# A nanobody at the surface of a Paenibacillaceae acetyltransferase

The starting design was a nanobody (VHH) that sat against an acetyltransferase from Paenibacillaceae using all three CDR loops. The effects described here come from a structure prediction model, poses and outcomes alike, and real binding may differ.

Target sequence: MTYTYRKDRTNIDWTQVTRLLNGFGLTDCTPEQTERAFVNSAVNVFVFDGGQLIGCGRALSDGISQAAVYNIAVDEAYHHQGLGKKIIALILEETAGCNVVLYTHPDTVGWYEEQGFRRMKTGLALYHPDRISKLAGMGFI

Starting nanobody: EVKLVESGGGLVQPGGSLRLSCAASGRTSSIGSMGWYRQTPGKQRDLVAGIRLNGDTKYGDSVKGRFTISRDNTKNTVYLQMNSLKPEDTAVYYCAAIPAGFGGHDGSYYWGQGTQVTVSS

This is the structural model for those sequences.
């Protein structure tokens, strides 16, 4: 199986990206909002099997020293093949000069540690009031 | 801790039906997508069906049109309706879930203990 990894937004179907991200509970966005988030991100990664979107990821960055990773998702039918790790690796290549941060579900921290991330002891988040109760209930804070 | 418990497996004749259930308990707010995998003695667990938090479903090619996955979020339970069963469907069926807000991959699945399904005349 040969999958296509793309970093550009040419002919991206934002409805497909949105369904993938919303389906995993990563976002609760419209396709227009999803497109805007990716357009405003310094790094985009999309993964295709033929014409079918099967994965994505993005990072915010100043291009100088700081980057933050968001929205890493892979279609369930394509799990256990290393696609998530490759999306991360591509993002890290594009942000090689930066400190790279993220936050994730407590039960998934180990997966990111396998990618070389370390737990940040001085991390602080001011989550939006509409989301803080759900995030606290899931153990993000 | 998240715990998944399967039920509903058993012996059935070719062409028959079974319904599997998987009840989740513990930190159920951590549960995102849920689904079913199956494994034969050939070692690989193959995706049978998945259902995301938004209701989207995905099926393995060999079960499309015969199996239906559904989810009752109030009971934290996922079901697999298996119709038109074939001897090739014989396997251990595992309930699986991934953390909410996580996009899926190896290594962070919650797994049940498995339930045997045997299709034979």
């Amino acid at each position: 199986m040969t999958y296509t990894y793309r970093k550009d937004r040419t002919n991206i179907d934002w409805t497909q990206v949105t369904r993938l991200l919303n389906g995993f509970g990563l976002t609760d966005c419209t396709p227009e909002q999803t497109e805007r988030a990716f357009v405003n991100s310094a790094v985009n990664v999309f993964v295709f099997d033929g014409g079918q979107l099967i994965g994505c990821g993005r990072a915010l960055s100043d291009g100088i020293s700081q980057a933050a990773v968001y929205n890493i998702a892979v279609d369930e039918a394509y799990h256990h093949q290393g696609l998530g790790k490759k999306i991360i690796a591509l993002i890290l290549e594009e942000t090689a000069g930066c400190n790279v941060v993220l936050y994730t579900h407590p039960d998934t921290v180990g997966w990111y540690e396998e990618q070389g991330f370390r737990r940040m002891k001085t991390g602080l988040a001011l989550y939006h009031p509409d989301r803080i109760s759900k995030l606290a209930g899931m153990g993000f804070i | 801790e998240v715990k998944l418990v399967e039920s509903g497996g058993g012996l059935v004749q070719p062409g028959g039906s079974l319904r599997l259930s998987c009840a989740a308990s513990g930190r159920t707010s951590s549960i995102g997508s849920m689904g079913w995998y199956r494994q034969t003695p050939g070692k690989q667990r193959d995706l049978v069906a998945g259902i995301r938090l938004n209701g989207d479903t995905k099926y393995g090619d060999s079960v499309k049109g015969r199996f239906t996955i559904s989810r009752d979020n109030t009971k934290n339970t996922v079901y697999l309706q298996m119709n038109s069963l074939k001897p090739e469907d014989t396997a251990v069926y595992y309930c699986a879930a991934i953390p909410a807000g996580f996009g899926g991959h190896d290594g962070s699945y919650y797994w049940g203990q498995g339930t045997q399904v045997t299709v034979s005349s």

Numbering runs sequentially along each chain and follows no antibody scheme. CDR1 lay beside target His105 and Gly137, while CDR2 formed salt bridges with target Arg19, Asp75 and Glu76. CDR3 made backbone hydrogen bonds to target Phe24 and Val74 and rested against target His79, His80 and Trp111. Each candidate was made from, and compared with, the best design so far, the incumbent.

## Contacts across the three loops

The first candidate carried Ser29Gln in CDR1, where the serine hydrogen-bonded to the backbone of target Gly137. The predicted consequence was that binding held, and the starting design stayed the incumbent. Glutamine kept the bond and added packing against Gly137, while binder Lys58 lost its packing against target Asp75.

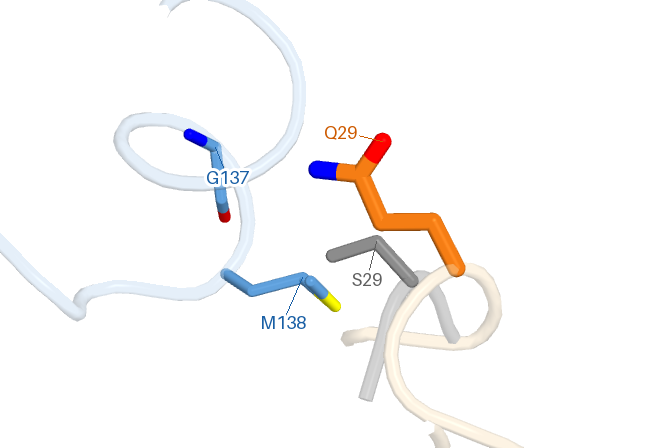
Ser29Gln beside target Gly137 and Met138, with the old side chain gray, the new one orange and target residues blue. The close-ups each come from a single predicted structure, whose polar contacts are dashed; some don't hold up in repeat predictions, and the text doesn't count them.

Lys58Val, Pro99Val and Phe102Leu came together. The lysine had formed a salt bridge with target Asp75, the proline had touched target His105 and Thr108, and the phenylalanine target Thr108 and Trp111. This variant behaved in the model as a compromised binder. No reliable pose emerged, so the lost charge and the two lost rings all remained plausible causes.

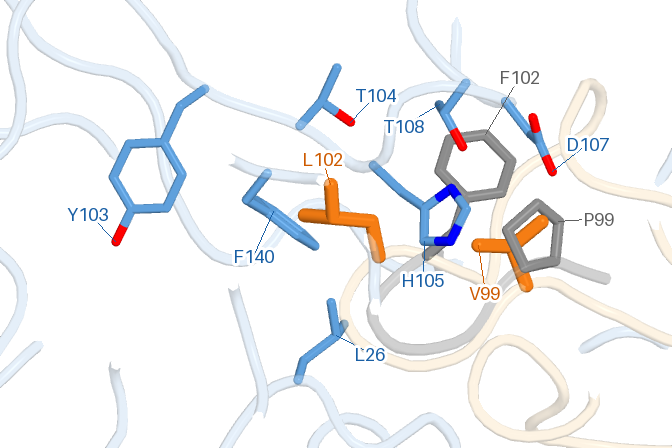
Phe102Leu and Pro99Val near target Leu26, His105 and Thr108.

Tyr110Asn replaced a CDR3 tyrosine that both hydrogen-bonded to and leaned on target Asp107. My read of the prediction was a probable loss in affinity. Asparagine made no stable contact, presumably for lack of reach. Binder Pro99 also traded target Thr108 for Asp107, and binder Ser33 came off target Phe24.

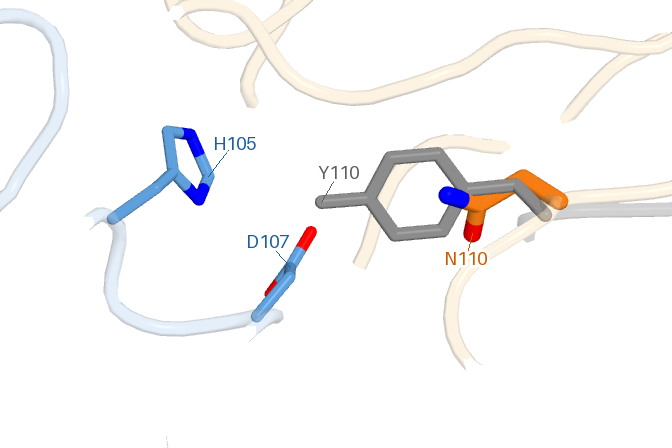
Tyr110Asn beside target His105 and Asp107.

The next candidate combined Ser30Tyr, Asp56Trp and Pro99Thr. The serine had hydrogen-bonded to target His105, the aspartate had paired with target Arg19, and the proline had lain against target His105 and Thr108. The computed consequence was far weaker binding. The nanobody could not be placed with confidence; two bulky rings replacing small polar partners might explain that, though no change was isolated.

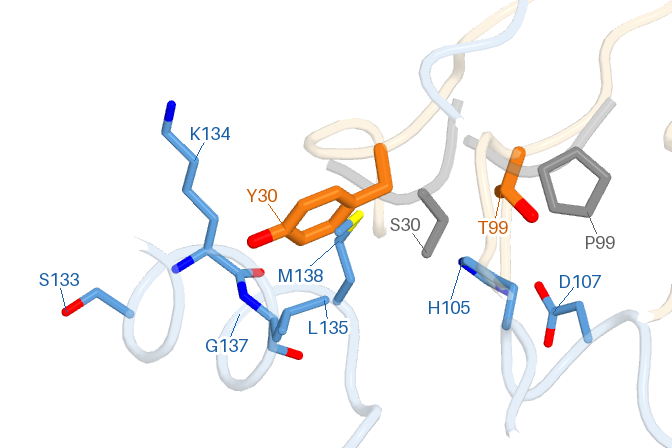
Ser30Tyr and Pro99Thr, laid onto the earlier pose, near target His105, Asp107 and Met138.

Arg52Gln, Leu53Phe and Gly104Glu spanned CDR2 and CDR3. The arginine had bridged to target Asp75 and Glu76 while touching target Gly23 and Phe24. The leucine's backbone had bonded to that of Gly23, and the glycine had grazed target Val74 and His79. The variant was modelled as a severely compromised binder, with an uncertain pose. Removing a positive charge from beside two target acids was one likely cost.

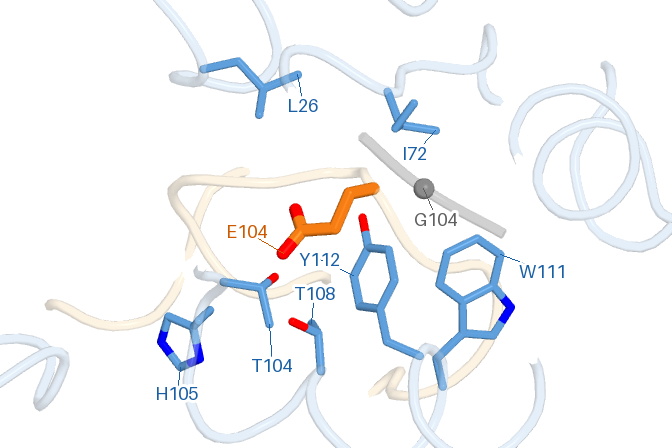
Gly104Glu, laid onto the earlier pose, among target Leu26, Ile72, Thr108 and Trp111.

## Around target His80 and Phe24

Asp106Gln changed a CDR3 residue that sat against target His80 and hydrogen-bonded to its backbone. I read the prediction as a large loss in affinity. This change alone left the model without a trustworthy pose. A short carboxylate suits a backbone NH, and I suspected that the longer, neutral amide could not reproduce that fit.

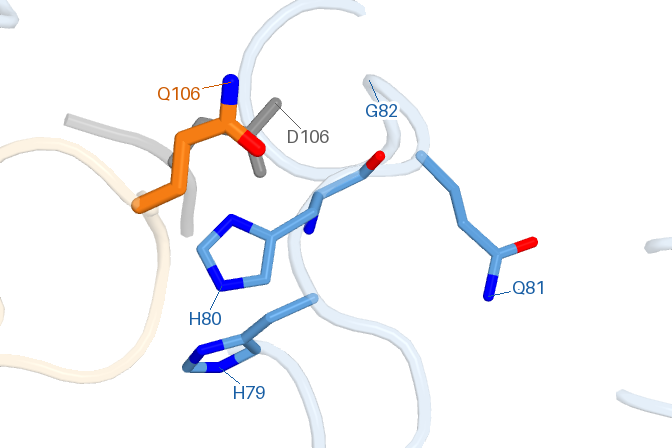
Asp106Gln beside target His79, His80, Gln81 and Gly82.

Ser33Ala took the hydroxyl from a CDR1 residue touching target Phe24. The variant behaved as a poorer binder in the prediction. Alanine still touched Phe24, but binder Ser29 lost its bond to target Gly137 and binder Pro99 left target Thr108. The local contact did not explain the result.

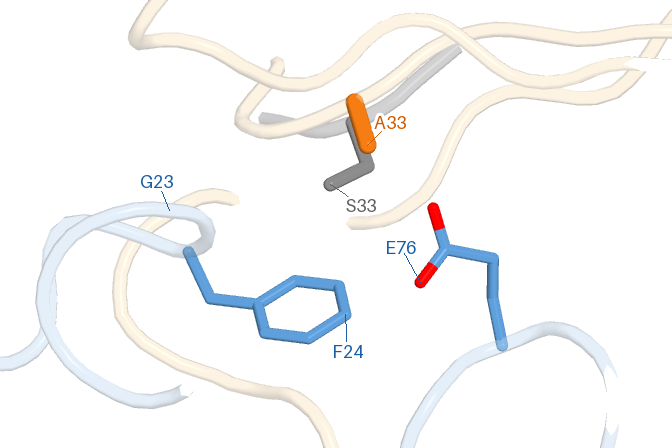
Ser33Ala near target Gly23, Phe24 and Glu76.

## Along CDR3, with the CDR1 edge

Ser29Tyr, Gly104Glu and Ser108Gly were tried as a set. Binder Ser29 had bonded to target Gly137; the other two positions had only brushed the target, the glycine at Val74 and His79, the serine at Asp107, Thr108 and Trp111. Predicted binding worsened sharply. With no dependable pose, the cause stayed open, although both candidates containing Gly104Glu had fared badly, perhaps because the loop could not accommodate glutamate there.

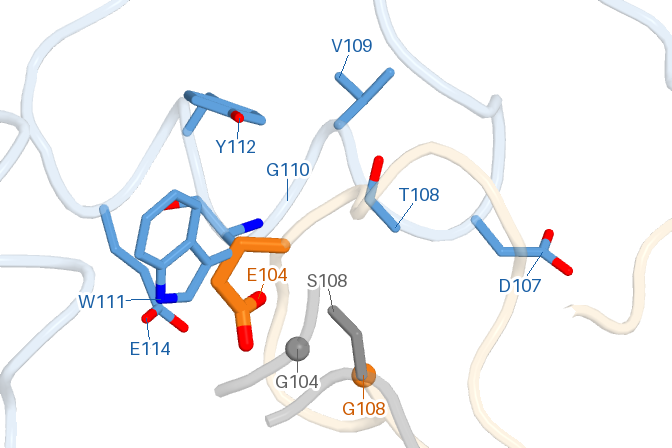
Gly104Glu and Ser108Gly, laid onto the earlier pose, near target Asp107, Thr108 and Trp111.

Gly103Tyr, Asp106Tyr and Tyr109Thr altered three hydrogen-bonding residues, whose target partners were the Val74 backbone, the His80 backbone and His79, respectively. My read was a steep drop in computed affinity, and the model settled on no clear pose. Replacing binder Asp106 had already been costly alone, so the other changes could not be judged separately.

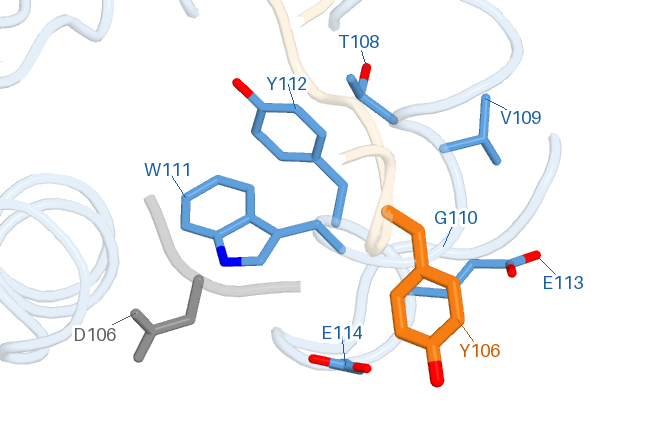
Asp106Tyr, laid onto the earlier pose, near target Thr108, Trp111 and Glu114.

Ser29Gln returned alongside Gly101Met and His105Thr. The serine and glycine had bonded to the target backbone at Gly137 and Phe24, respectively, and the binder's histidine had rested on target Trp111. The predicted consequence was improved binding, and this candidate became the incumbent.

Both backbone bonds survived. Binder Met101 now reached target Leu135 and Phe140, and binder Thr105 lay against target His79. Binder Ser33 exchanged its target Phe24 contact for a hydrogen bond to target Glu76, while binder Leu53 lost its bond to target Gly23. Methionine covering a hydrophobic patch was an attractive explanation, but it was never tested alone.

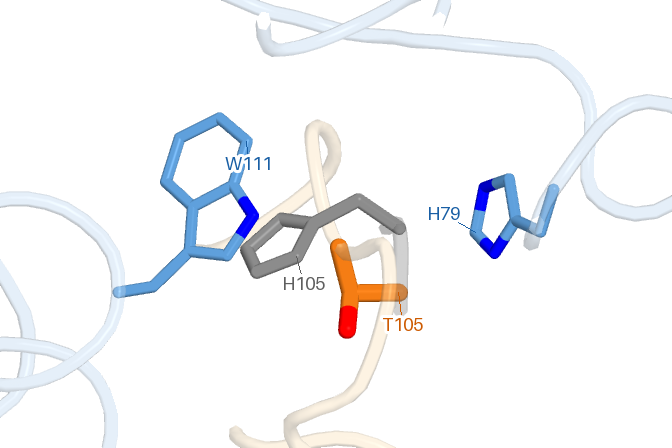
Binder His105Thr beside target His79 and Trp111.

Met101Tyr, Gly103Ile and Thr105Phe enlarged three CDR3 residues. The methionine had contacted target Phe24, Leu135 and Phe140, the glycine had bonded to target Val74, and the threonine had touched target His79. This variant behaved in the model as a much weaker binder. Its placement was unreliable, and crowding of a loop so close to the target backbone was my best guess.

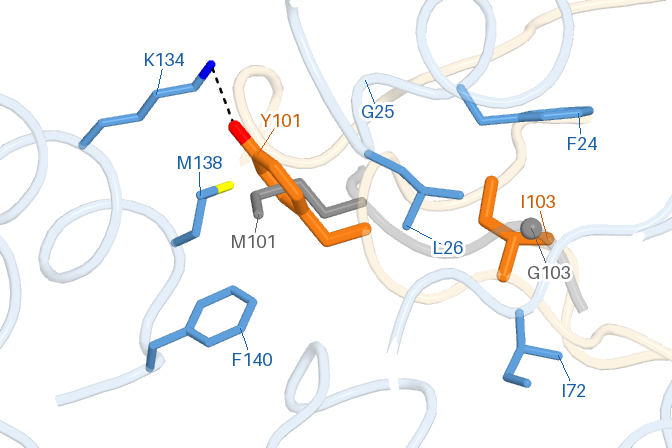
Met101Tyr and Gly103Ile among target Phe24, Ile72, Met138 and Phe140.

## Facing the target's acidic residues

Arg27Lys altered a CDR1 arginine that, in the incumbent, formed a salt bridge with target Asp107. I read the prediction as probably no real difference, and the incumbent stayed. Lysine found no lasting contact, while binder Leu53 regained its bond to target Gly23. The salt bridge was apparently dispensable, or its loss was offset.

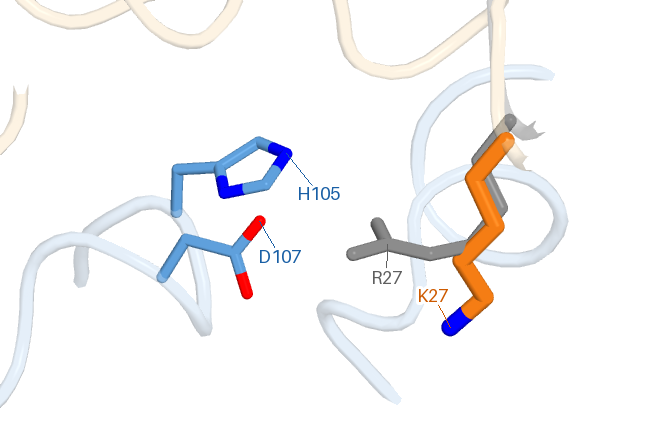
Arg27Lys near target His105 and Asp107.

Arg27Lys was then joined by Gly50Tyr and Gly55Asp in CDR2. The arginine had paired with target Asp107, and neither glycine had made a consistent contact. Computed binding improved, and all three changes were carried forward.

Binder Tyr50 hydrogen-bonded to target Asp75 and packed against Glu76, whereas binder Lys27 only skimmed target Gly137 and binder Asp55 had no steady partner. Binder Gln29 and Ser30 gained packing, the Leu53 backbone bond returned, and binder Asp106 lost a bond to target Gly82. Since Arg27Lys alone had been neutral, the tyrosine's ring and hydroxyl seemed the likeliest contributors, though Gly55Asp could not be excluded.

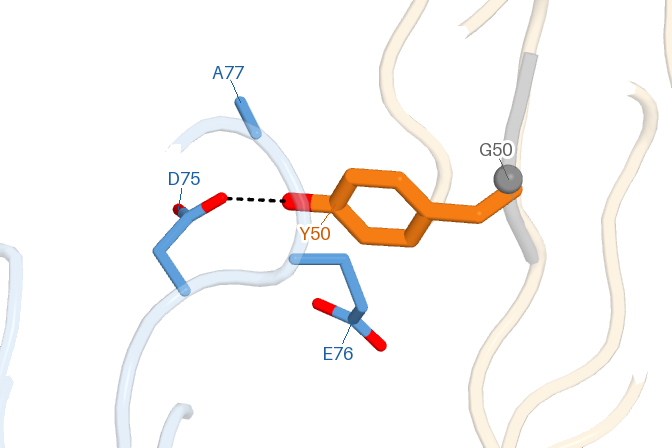
Gly50Tyr beside target Asp75, Glu76 and Ala77.

## Between the target's His79 loop and Trp111

Asp106Thr replaced the aspartate that bonded to and rested against target His80. The variant was predicted to be a badly compromised binder. Threonine touched target His79 instead, and although binder Thr105 gained target Ile72, binder Gln29, Ser30 and Pro99 each lost a contact. Neither a longer nor a branched neutral residue had substituted for aspartate, suggesting that its charge or shape helped seat the loop.

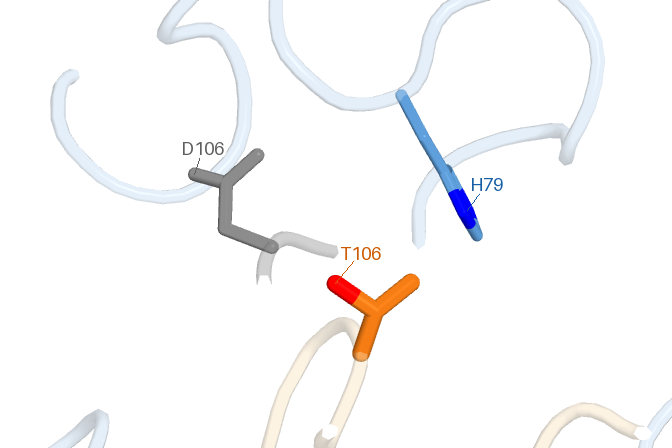
Asp106Thr beside target His79, with the old binder laid onto the new pose.

Thr105Asp changed the neighbouring residue, which by then made only glancing contact with target His79 and Trp111. My read of the model was a probable gain in affinity, and this became the incumbent. Aspartate hydrogen-bonded to the backbone of target Gly82 and to target Trp111, and also packed against that ring. Its carboxylate probably accepted bonds from both the backbone NH and the indole NH, which threonine had not engaged.

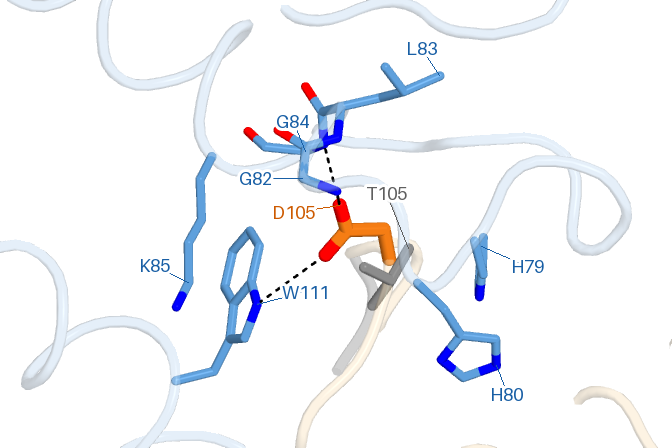
Thr105Asp among target His79, Gly82, Lys85 and Trp111.

Ala100Gln, Gly103Ile and Ser108Glu followed. The alanine had lightly touched target Phe24, His105 and Met138, the glycine had bonded to the target Val74 backbone, and the serine had rested on target Thr108. The expected consequence was much poorer binding.

Isoleucine packed against target Ile72 and Trp111 but lacked the backbone bond; glutamine made only faint contacts, and glutamate no stable ones. Binder Ile98 gained contacts, Pro99 lost both its partners, and Met101 swapped target Leu135 for Leu26. Added bulk may have displaced the loop, though no single change could be blamed.

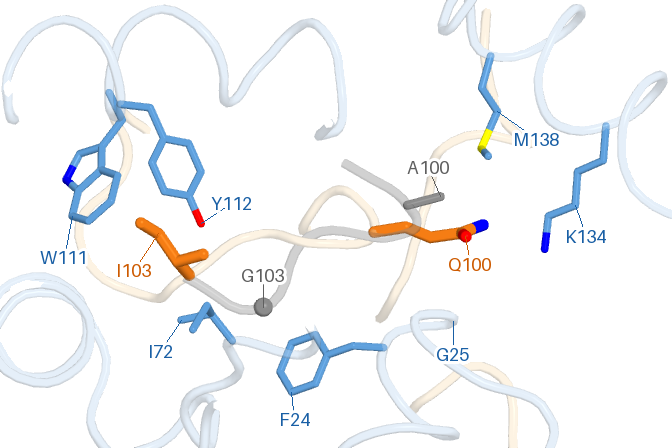
Gly103Ile and Ala100Gln near target Phe24, Ile72, Trp111 and Met138.

Gln29Ser, Met101Gly and Asp105His restored three starting residues. On the target, the glutamine had engaged Gly137 and Met138, the methionine Phe24, Leu135 and Phe140, and the aspartate Gly82 and Trp111. The variant behaved as a weaker binder in the model and was not kept. Serine scarcely reached the target, and glycine retained only the backbone bond. Histidine touched target Ile72, Thr108 and Trp111 and made a backbone bond to target His79, which apparently did not repay the combined losses.

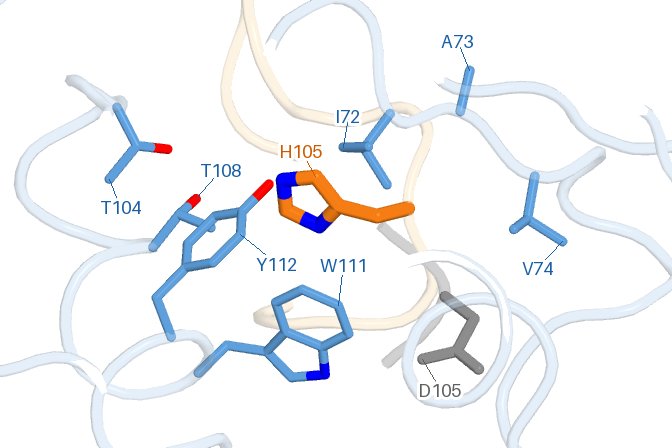
Binder Asp105His among target Ile72, Thr108 and Trp111.

## The whole interface

The best design was the incumbent established by Thr105Asp, and its predicted binding was far better than that of the start. Relative to the starting nanobody it carried Arg27Lys, Ser29Gln, Gly50Tyr, Gly55Asp, Gly101Met and His105Asp.

Final nanobody: EVKLVESGGGLVQPGGSLRLSCAASGKTQSIGSMGWYRQTPGKQRDLVAYIRLNDDTKYGDSVKGRFTISRDNTKNTVYLQMNSLKPEDTAVYYCAAIPAMFGGDDGSYYWGQGTQVTVSS

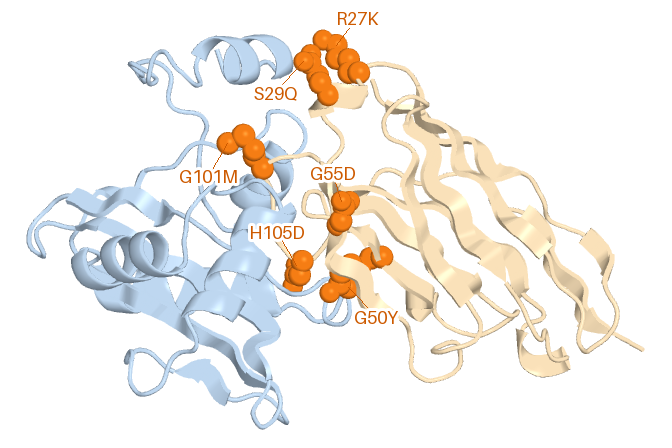
The final complex, with the target pale blue, the binder pale orange and side chains that differ from the start as orange spheres.

The predictions favored, most clearly, two adjacent aspartates in CDR3: binder Asp105 linking target Gly82 and Trp111, and binder Asp106 against target His80. Single changes also supported keeping binder Tyr110 on target Asp107 and a small hydroxyl side chain at binder position 33. Binder positions 27 and 29 tolerated the polar swaps tried alone.

Less directly, combined changes favored a flexible hydrophobic residue at binder position 101 for target Leu135 and Phe140, and binder Tyr50, Arg52 and Lys58 around the target's acidic Asp75 and Glu76. They were also consistent with keeping binder Asp56 opposite target Arg19, the rings of binder Pro99 and Phe102 against target Thr108, and glycines at binder positions 103 and 104. The things to avoid, by these predictions, were replacing binder Asp106, stripping the CDR2 salt bridges, and adding bulk where CDR3 ran backbone to backbone with target Val74.